Nanobody variants against an Actinomycetes Fe-S oxidoreductase

An arginine on a short strand stood out in this site on the Actinomycetes Fe-S oxidoreductase, because both CDR1 and CDR3 of the starting nanobody touched it.

Target: MSDERPLFSALRAAARSSWQSTVVTALALLYARMLGAKPRFEGRTRLFIASGMRGGFARAGTTVGGVFLTGKDPSARLIRHESVHADQWARYGFTFPVRYWIEELRNPRGKNRFEIEAGLEDGGYVG

Starting nanobody: EVQLVESGGGVVQPGRSLRLSCAASGFTFRSYDMHWVRQAPGKGLEWIGNIDLLGETKYNPSLKSLVTISRDDSTNTLYLQMNSLRAEDTAIYYCARVEYILEDDTLYVRFYWGKGTLVTVSS

Backbone model:
């Protein structure tokens, strides 16, 4: 199927219609594909899941724009957690990584307000 | 490998209820939307409904009052409850994993099917 409308619709959904996050999302999808992943789109959470990657992400995985980069196929709880990070990318755009790491320095791990918003239990900070 | 094994089919009398099960293995069941479809003898496939990874359901409007889909992520099992069965509900019932895969700049629909379980509604 060569209909570009579904891909563009999924791309914009994953980026929450933010132009900055759309750019980040497109680049993250290209990155994941260069590393051999075949991203799937999860419609409920509006998130691309690039699982099966052998590297190129931190810890359990990394959300870049609207793309969750990860090694193993993630749980629904983790997908829900990471979808909030996609919301945060859309809200803060290119500045989100800087905002995240300043917050992490001040309030590490489970005290980080971005992780609290995403759900500590869903993200594995509790347990 | 992805495996979907339906069970619970058999011969039932009209008006009775029946619960079908689908045992899933080879993938992280809780992170995928799951579907039920059926095929009556000599007919095409008919979509029954789905349940998403968060547990929310959608149904074929013509069947909505007769069926209920549920999932148990702790046992990797999908269920189809059917009520007030009629002869026209005689079919092979299949569970399916349906997903969208980005490949070569195109978003493809990918299907993984079980072998089905036969339900015969007969006196």
């Amino acid at each position: 199927m060569s209909d570009e409308r579904p891909l563009f619709s999924a791309l914009r959904a994953a980026a929450r219609s933010s132009w900055q996050s759309t750019v980040v999302t497109a680049l993250a999808l290209l990155y994941a594909r260069m590393l051999g992943a075949k991203p799937r789109f999860e419609g409920r959470t509006r998130l691309f899941i690039a699982s099966g990657m052998r590297g190129g992400f931190a810890r359990a995985g990394t959300t870049v724009g609207g793309v969750f980069l990860t090694g193993k196929d993630p749980s629904a709880r983790l997908i829900r957690h990471e979808s909030v990070h996609a919301d945060q990318w859309a809200r803060y755009g290119f500045t989100f990584p800087v905002r995240y790491w300043i917050e992490e320095l001040r309030n590490p791990r489970g005290k980080n307000r971005f992780e609290i918003e995403a759900g500590l239990e869903d993200g594995g900070y509790v347990g | 490998e992805v495996q979907l094994v339906e069970s619970g089919g058999g011969v039932v009398q009209p008006g009775r209820s029946l619960r079908l099960s689908c045992a899933a293995s080879g993938f992280t069941f809780r992170s995928y939307d799951m579907h039920w479809v059926r095929q009556a003898p000599g007919k095409g496939l008919e979509w029954i409904g789905n349940i998403d990874l968060l547990g929310e359901t959608k149904y074929n409007p013509s069947l909505k009052s007769l069926v209920t889909i549920s999932r148990d992520d702790s046992t990797n099992t999908l269920y189809l409850q059917m009520n007030s069965l009629r002869a026209e509900d005689t079919a092979i019932y299949y569970c399916a994993r349906v997903e969208y895969i980005l490949e070569d700049d195109t978003l493809y629909v990918r299907f993984y099917w079980g072998k089905g379980t036969l339900v015969t509604v007969s006196s």

That residue was target Arg40 (numbering is sequential along each chain, not an antibody scheme). Nothing was measured experimentally; all structures and binding effects were computational predictions. Each mutant was made from the best design so far, called the parent sequence.

1. Asp33Ala improved predicted binding and was carried forward. In CDR1, Asp33 had sat close to target Glu42, so the likely benefit was relief of repulsion between two negative charges. Alanine made no lasting contact itself, but binder Leu53 gained packing against target Arg44 and Ile79, and binder Leu54 against target Arg80.

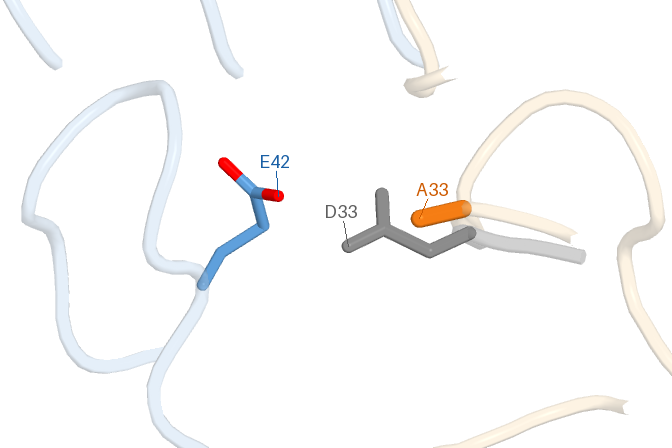
Asp33Ala beside target Glu42, with the old side chain gray, the new one orange and the target blue. Here and below, any dashes link polar atoms that lie close in one sampled model; the text follows the consensus of the predictions, so the two can differ.

2. The Thr28Arg and Ile101Tyr double mutant was compared with the parent sequence, and its computed binding was far worse. Thr28 in CDR1 had rested against target Asp73, while Ile101 in CDR3 had grazed target Lys38, Pro39 and Arg40. The mutant could not be placed reliably, and either larger side chain might have been responsible.

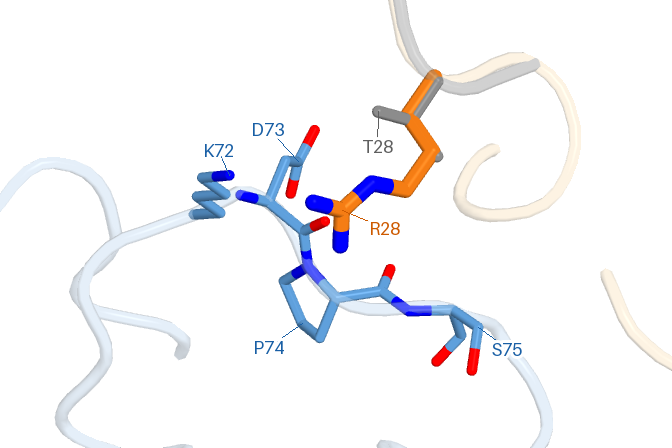
Thr28Arg overlaid on the parent pose, with target Lys72, Asp73, Pro74 and Ser75.

3. Together, Thr28His and Leu102Trp sharply reduced predicted binding. Thr28 had contacted target Asp73. Leu102 in CDR3 had nestled among target Leu7, Leu29, Arg33 and Pro39, with a backbone hydrogen bond to Pro39. No dependable complex emerged. Tryptophan may have been too bulky for that pocket, though its effect could not be separated from the histidine's.

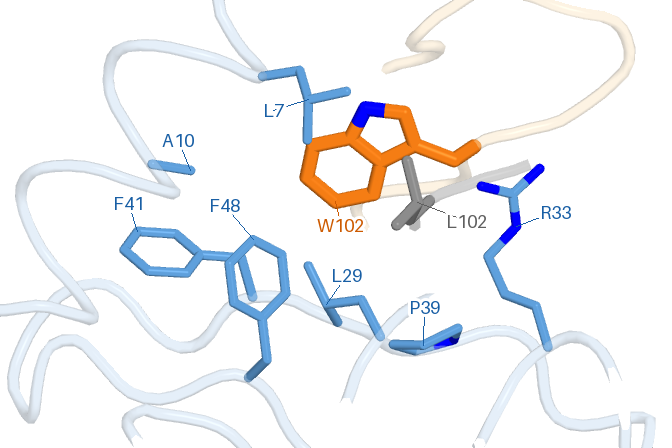
Leu102Trp overlaid on the parent pose, among target Leu7, Leu29, Arg33 and Pro39.

4. After Asp52Gly, modelled binding was reduced. Asp52 in CDR2 had packed against target Arg44 and formed a salt bridge with it. Glycine hardly reached that arginine, and binder Leu53 and Leu54 also lost their packing against it, suggesting that the charge pair helped organize this patch.

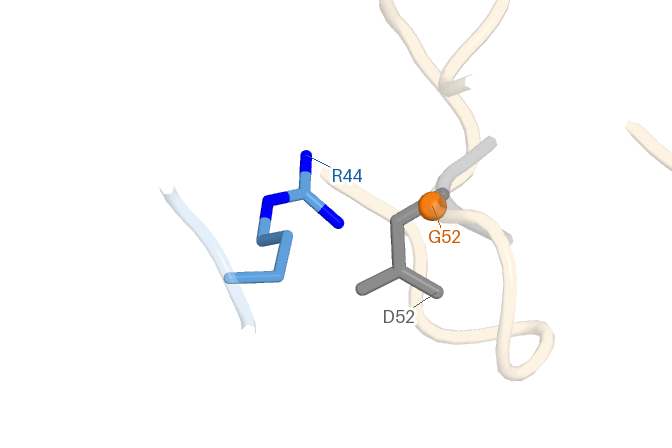
Asp52Gly beside target Arg44.

5. Set against the parent sequence, Tyr100Glu was predicted to bind about equally and was not kept. This CDR3 position retained its backbone hydrogen bond with target Phe41. Glutamate added packing there and a salt bridge to target Arg5, while binder Leu107 lost contact with target Pro6. The changes may have cancelled, or the backbone bond may have mattered most.

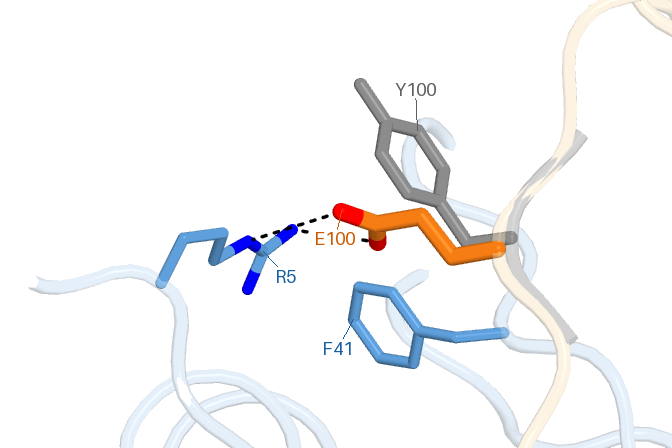
Tyr100Glu with target Arg5 and Phe41.

6. Tyr32Thr weakened computed binding. The CDR1 tyrosine had packed against target Arg40 and Asp73 and hydrogen bonded to both, whereas threonine only brushed Arg40. The nanobody shifted, and its Ser31 traded a hydrogen bond to the target Pro74 backbone for one to Arg40. Threonine was probably too short to replace the ring.

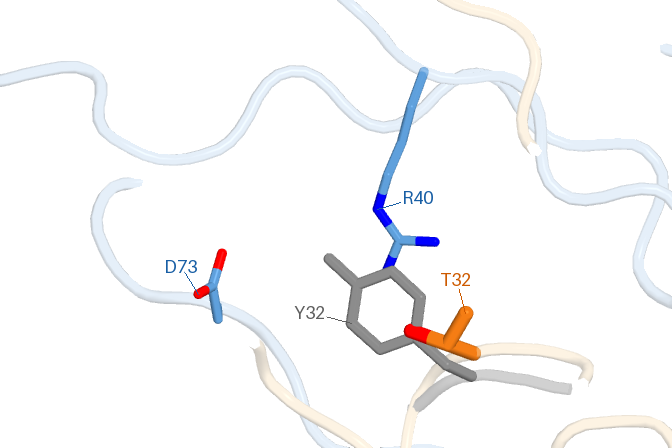
Tyr32Thr with target Arg40 and Asp73.

7. Predicted binding after Tyr32Glu was greatly reduced. No trustworthy pose was found, so the new contacts were unknown. The substitution removed the ring that had lain against target Arg40 and Asp73, and although glutamate could attract the arginine, the aspartate would plausibly repel it.

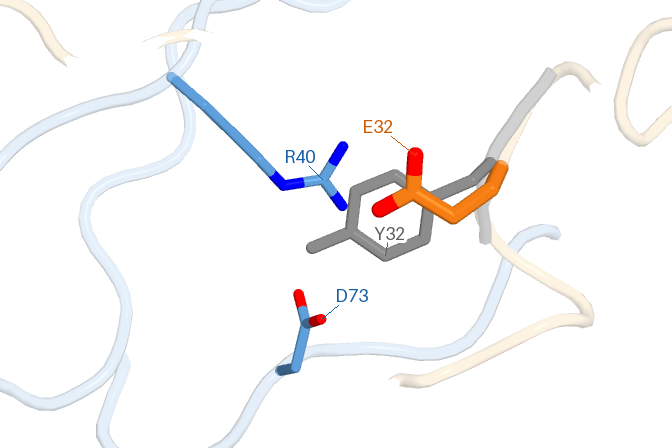
Tyr32Glu overlaid on the parent pose, with target Arg40 and Asp73.

8. The Leu53Pro mutant was predicted to bind far worse than the parent sequence. Leu53 in CDR2 had lain against target Glu42, Arg44, Ala76 and Ile79, and with proline the binding geometry became uncertain. Proline has less reach and restricts the backbone, so it may have cost both packing and loop shape.

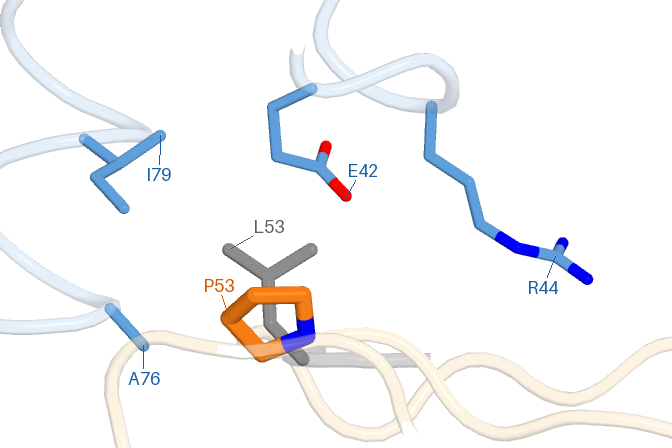
Leu53Pro with target Glu42, Arg44, Ala76 and Ile79.

9. Tyr32His did essentially nothing to modelled binding, and tyrosine stayed. Histidine preserved the packing against target Arg40 and the hydrogen bond to target Asp73, while binder Ser31 switched a hydrogen bond from the target Pro74 backbone to Asp73. Alongside the threonine and glutamate results, this suggested that the position suited an aromatic ring able to donate a hydrogen bond.

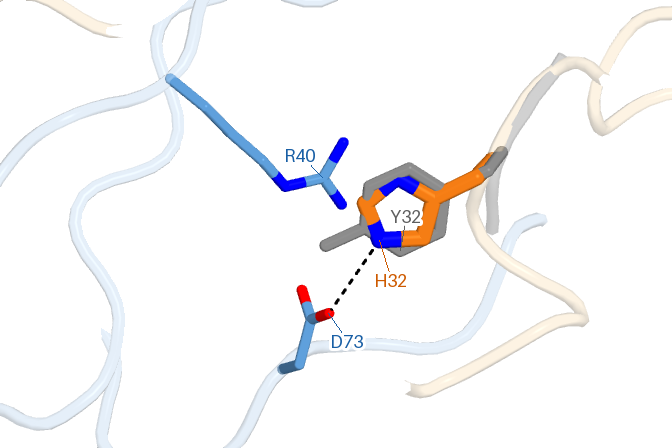
Tyr32His with target Arg40 and Asp73.

10. With Asp105Phe and Phe111Tyr in CDR3, predicted binding improved, and both were carried forward. Position 105 gave up a salt bridge to target Arg33 for light contact with target Leu7 and Leu30. Position 111, previously without steady contact, now grazed the target's N-terminus. Binder Tyr100 and Leu107 gained packing against target Arg5, and Leu107 left target Pro6. The loop may have settled better, but neither substitution could be credited alone.

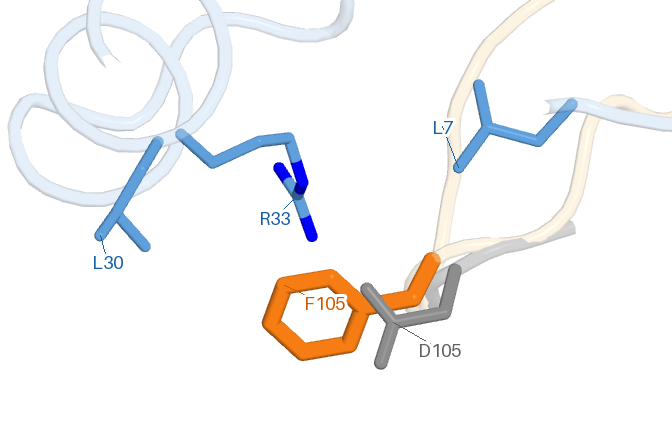
Asp105Phe with target Leu7, Leu30 and Arg33.

11. Compared with the parent sequence, Leu107Thr had far worse computed binding. Leu107 in CDR3 had packed against target Arg5, Leu7 and Phe48, with a backbone-to-backbone hydrogen bond to Arg5. Threonine still hydrogen bonded to that backbone but packed only against Leu7. A salt bridge gained between binder Asp104 and target Arg33 apparently could not offset the lost nonpolar contact.

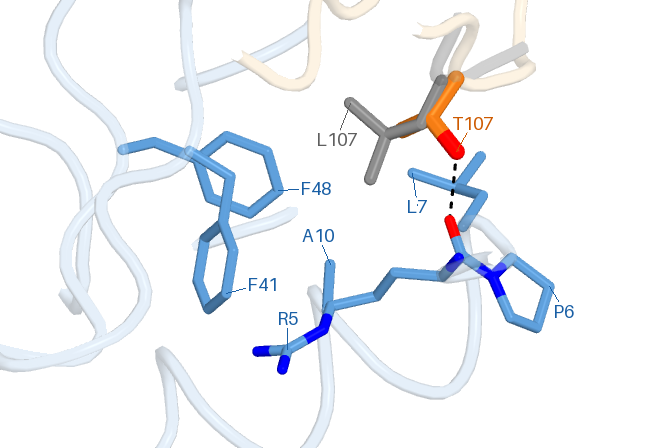
Leu107Thr with target Arg5, Leu7 and Phe48.

12. Asp52Lys cut predicted binding severely. It put a positive charge where aspartate had paired with target Arg44, and no credible pose resulted. Repulsion would explain why lysine fared worse than glycine, which had simply removed the side chain.

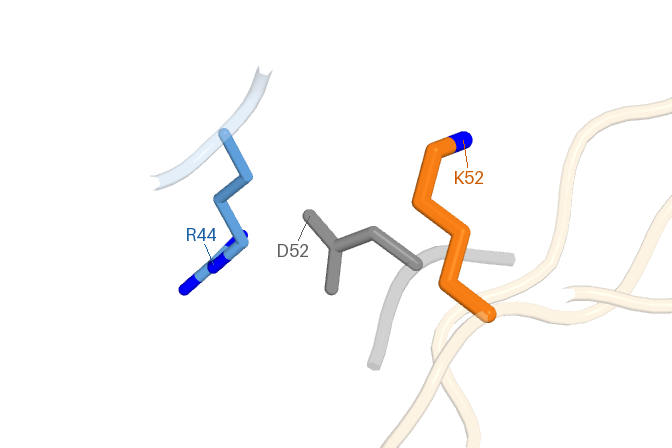
Asp52Lys beside target Arg44.

13. Modelled binding after Arg30Ser was improved, and the mutant became the parent sequence. The long CDR1 arginine had only skimmed target Ser75 and Ala76, whereas serine hydrogen bonded to the Ala76 backbone. Binder Ser31 also gained a hydrogen bond to target Arg40 and packing against Ser75, so the smaller residue probably let the loop fit more closely.

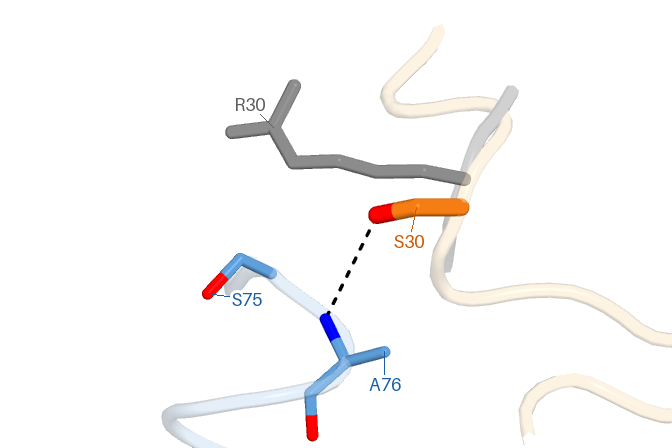
Arg30Ser with target Ser75 and Ala76.

14. The Phe105Val mutant was roughly equivalent in predicted binding and was not adopted. Phenylalanine had by now settled against target Leu30, while valine made only glancing contact with target Leu7. Binder Tyr100 picked up packing against target Glu4. The ring at position 105 therefore seemed dispensable.

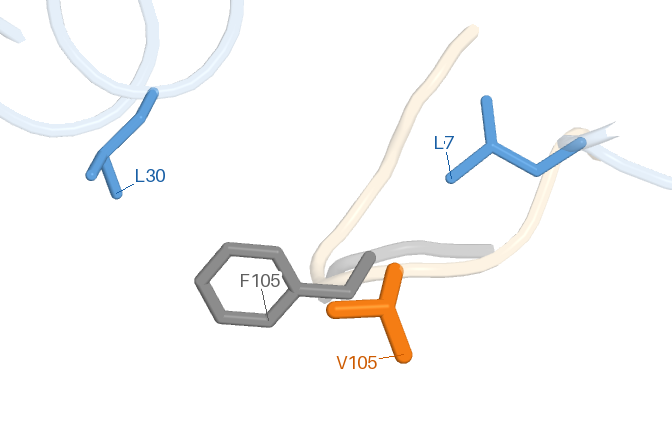
Phe105Val with target Leu7 and Leu30.

15. Leu53Ile with Val109His left computed binding about the same, and neither was kept. Isoleucine retained leucine's contacts with target Glu42, Ala76 and Ile79 but not Arg44. In CDR3, Val109 had scarcely reached target Asp3, and histidine found no stable partner. A conservative swap and a peripheral one appeared tolerable, at least together.

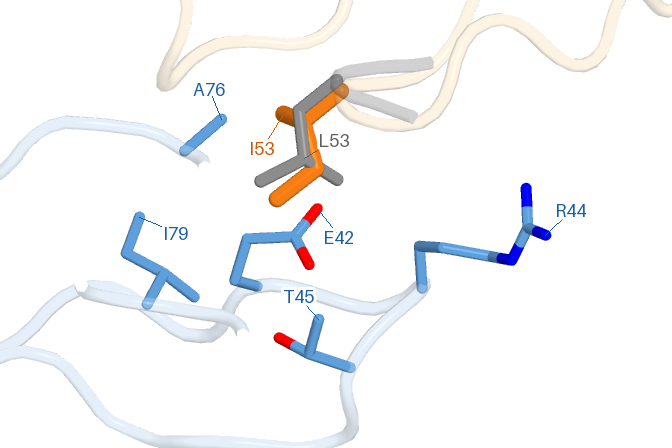
Leu53Ile with target Glu42, Arg44, Ala76 and Ile79.

16. After Ser31Asp, predicted binding fell steeply. Ser31 in CDR1 had hydrogen bonded to target Arg40 and the target Pro74 backbone while touching target Ser75. The mutant had no well-defined placement. Aspartate is larger, cannot donate serine's side-chain hydrogen bond and would bring negative charge near target Asp73, any of which could have hurt.

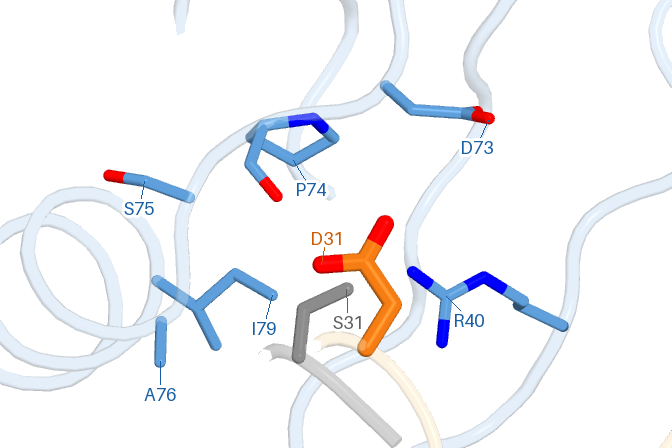
Ser31Asp with target Arg40, Asp73, Pro74 and Ser75.

17. The Leu102Met mutant was predicted to bind about as well as the parent sequence, so leucine remained. Methionine reproduced the packing against target Leu7, Leu29, Arg33 and Pro39, along with the backbone hydrogen bond to Pro39. The pocket seemed to accept a flexible nonpolar side chain of similar size.

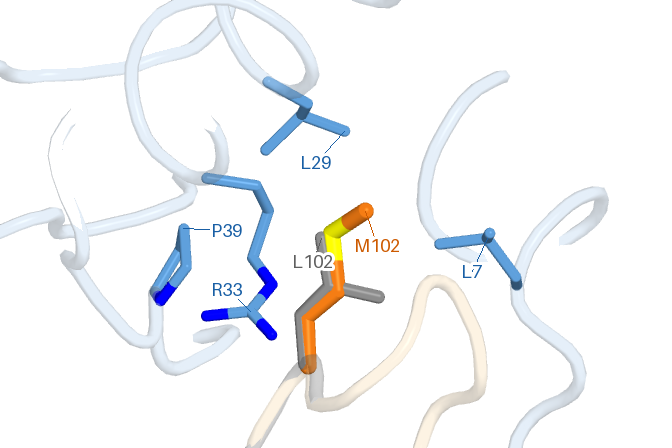
Leu102Met among target Leu7, Leu29, Arg33 and Pro39.

The best design overall carried Arg30Ser, Asp33Ala, Asp105Phe and Phe111Tyr, and its predicted binding was far better than that of the starting nanobody.

Final nanobody: EVQLVESGGGVVQPGRSLRLSCAASGFTFSSYAMHWVRQAPGKGLEWIGNIDLLGETKYNPSLKSLVTISRDDSTNTLYLQMNSLRAEDTAIYYCARVEYILEDFTLYVRYYWGKGTLVTVSS

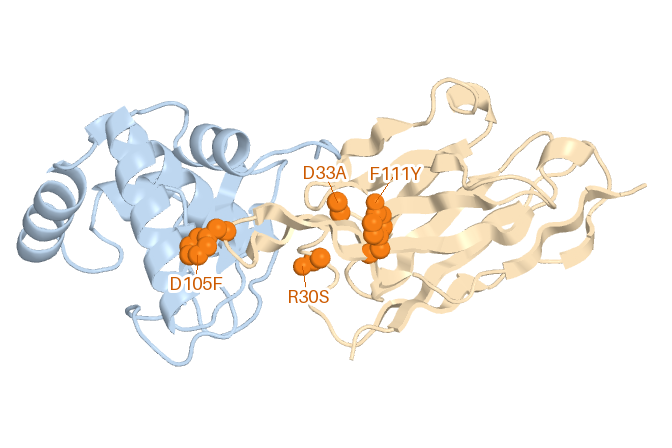
The final complex, with the target pale blue, the binder pale orange and the side chains that differ from the start as orange spheres.

For a binder to this target, the predictions favored close polar contacts from CDR1: serines at binder positions 30 and 31, and tyrosine or histidine at 32 to meet target Arg40 and Asp73. Small, neutral alanine suited position 33, near target Glu42. In CDR2, they favored aspartate at 52 facing target Arg44, and a branched nonpolar residue at 53 against target Ala76 and Ile79. In CDR3, they favored leucine or methionine at 102 and leucine at 107 around target Leu7, supported by backbone hydrogen bonds to target Pro39 and Phe41. Binder positions 100 and 105 were more forgiving.

The predictions argued against acidic residues at binder positions 31 to 33, even though the site was rich in arginine. They also disfavored lysine or glycine at 52, proline at 53, and shortening 32 or 107 to threonine. Larger residues at 28, 101 and 102 remained suspect, but were tried only in pairs.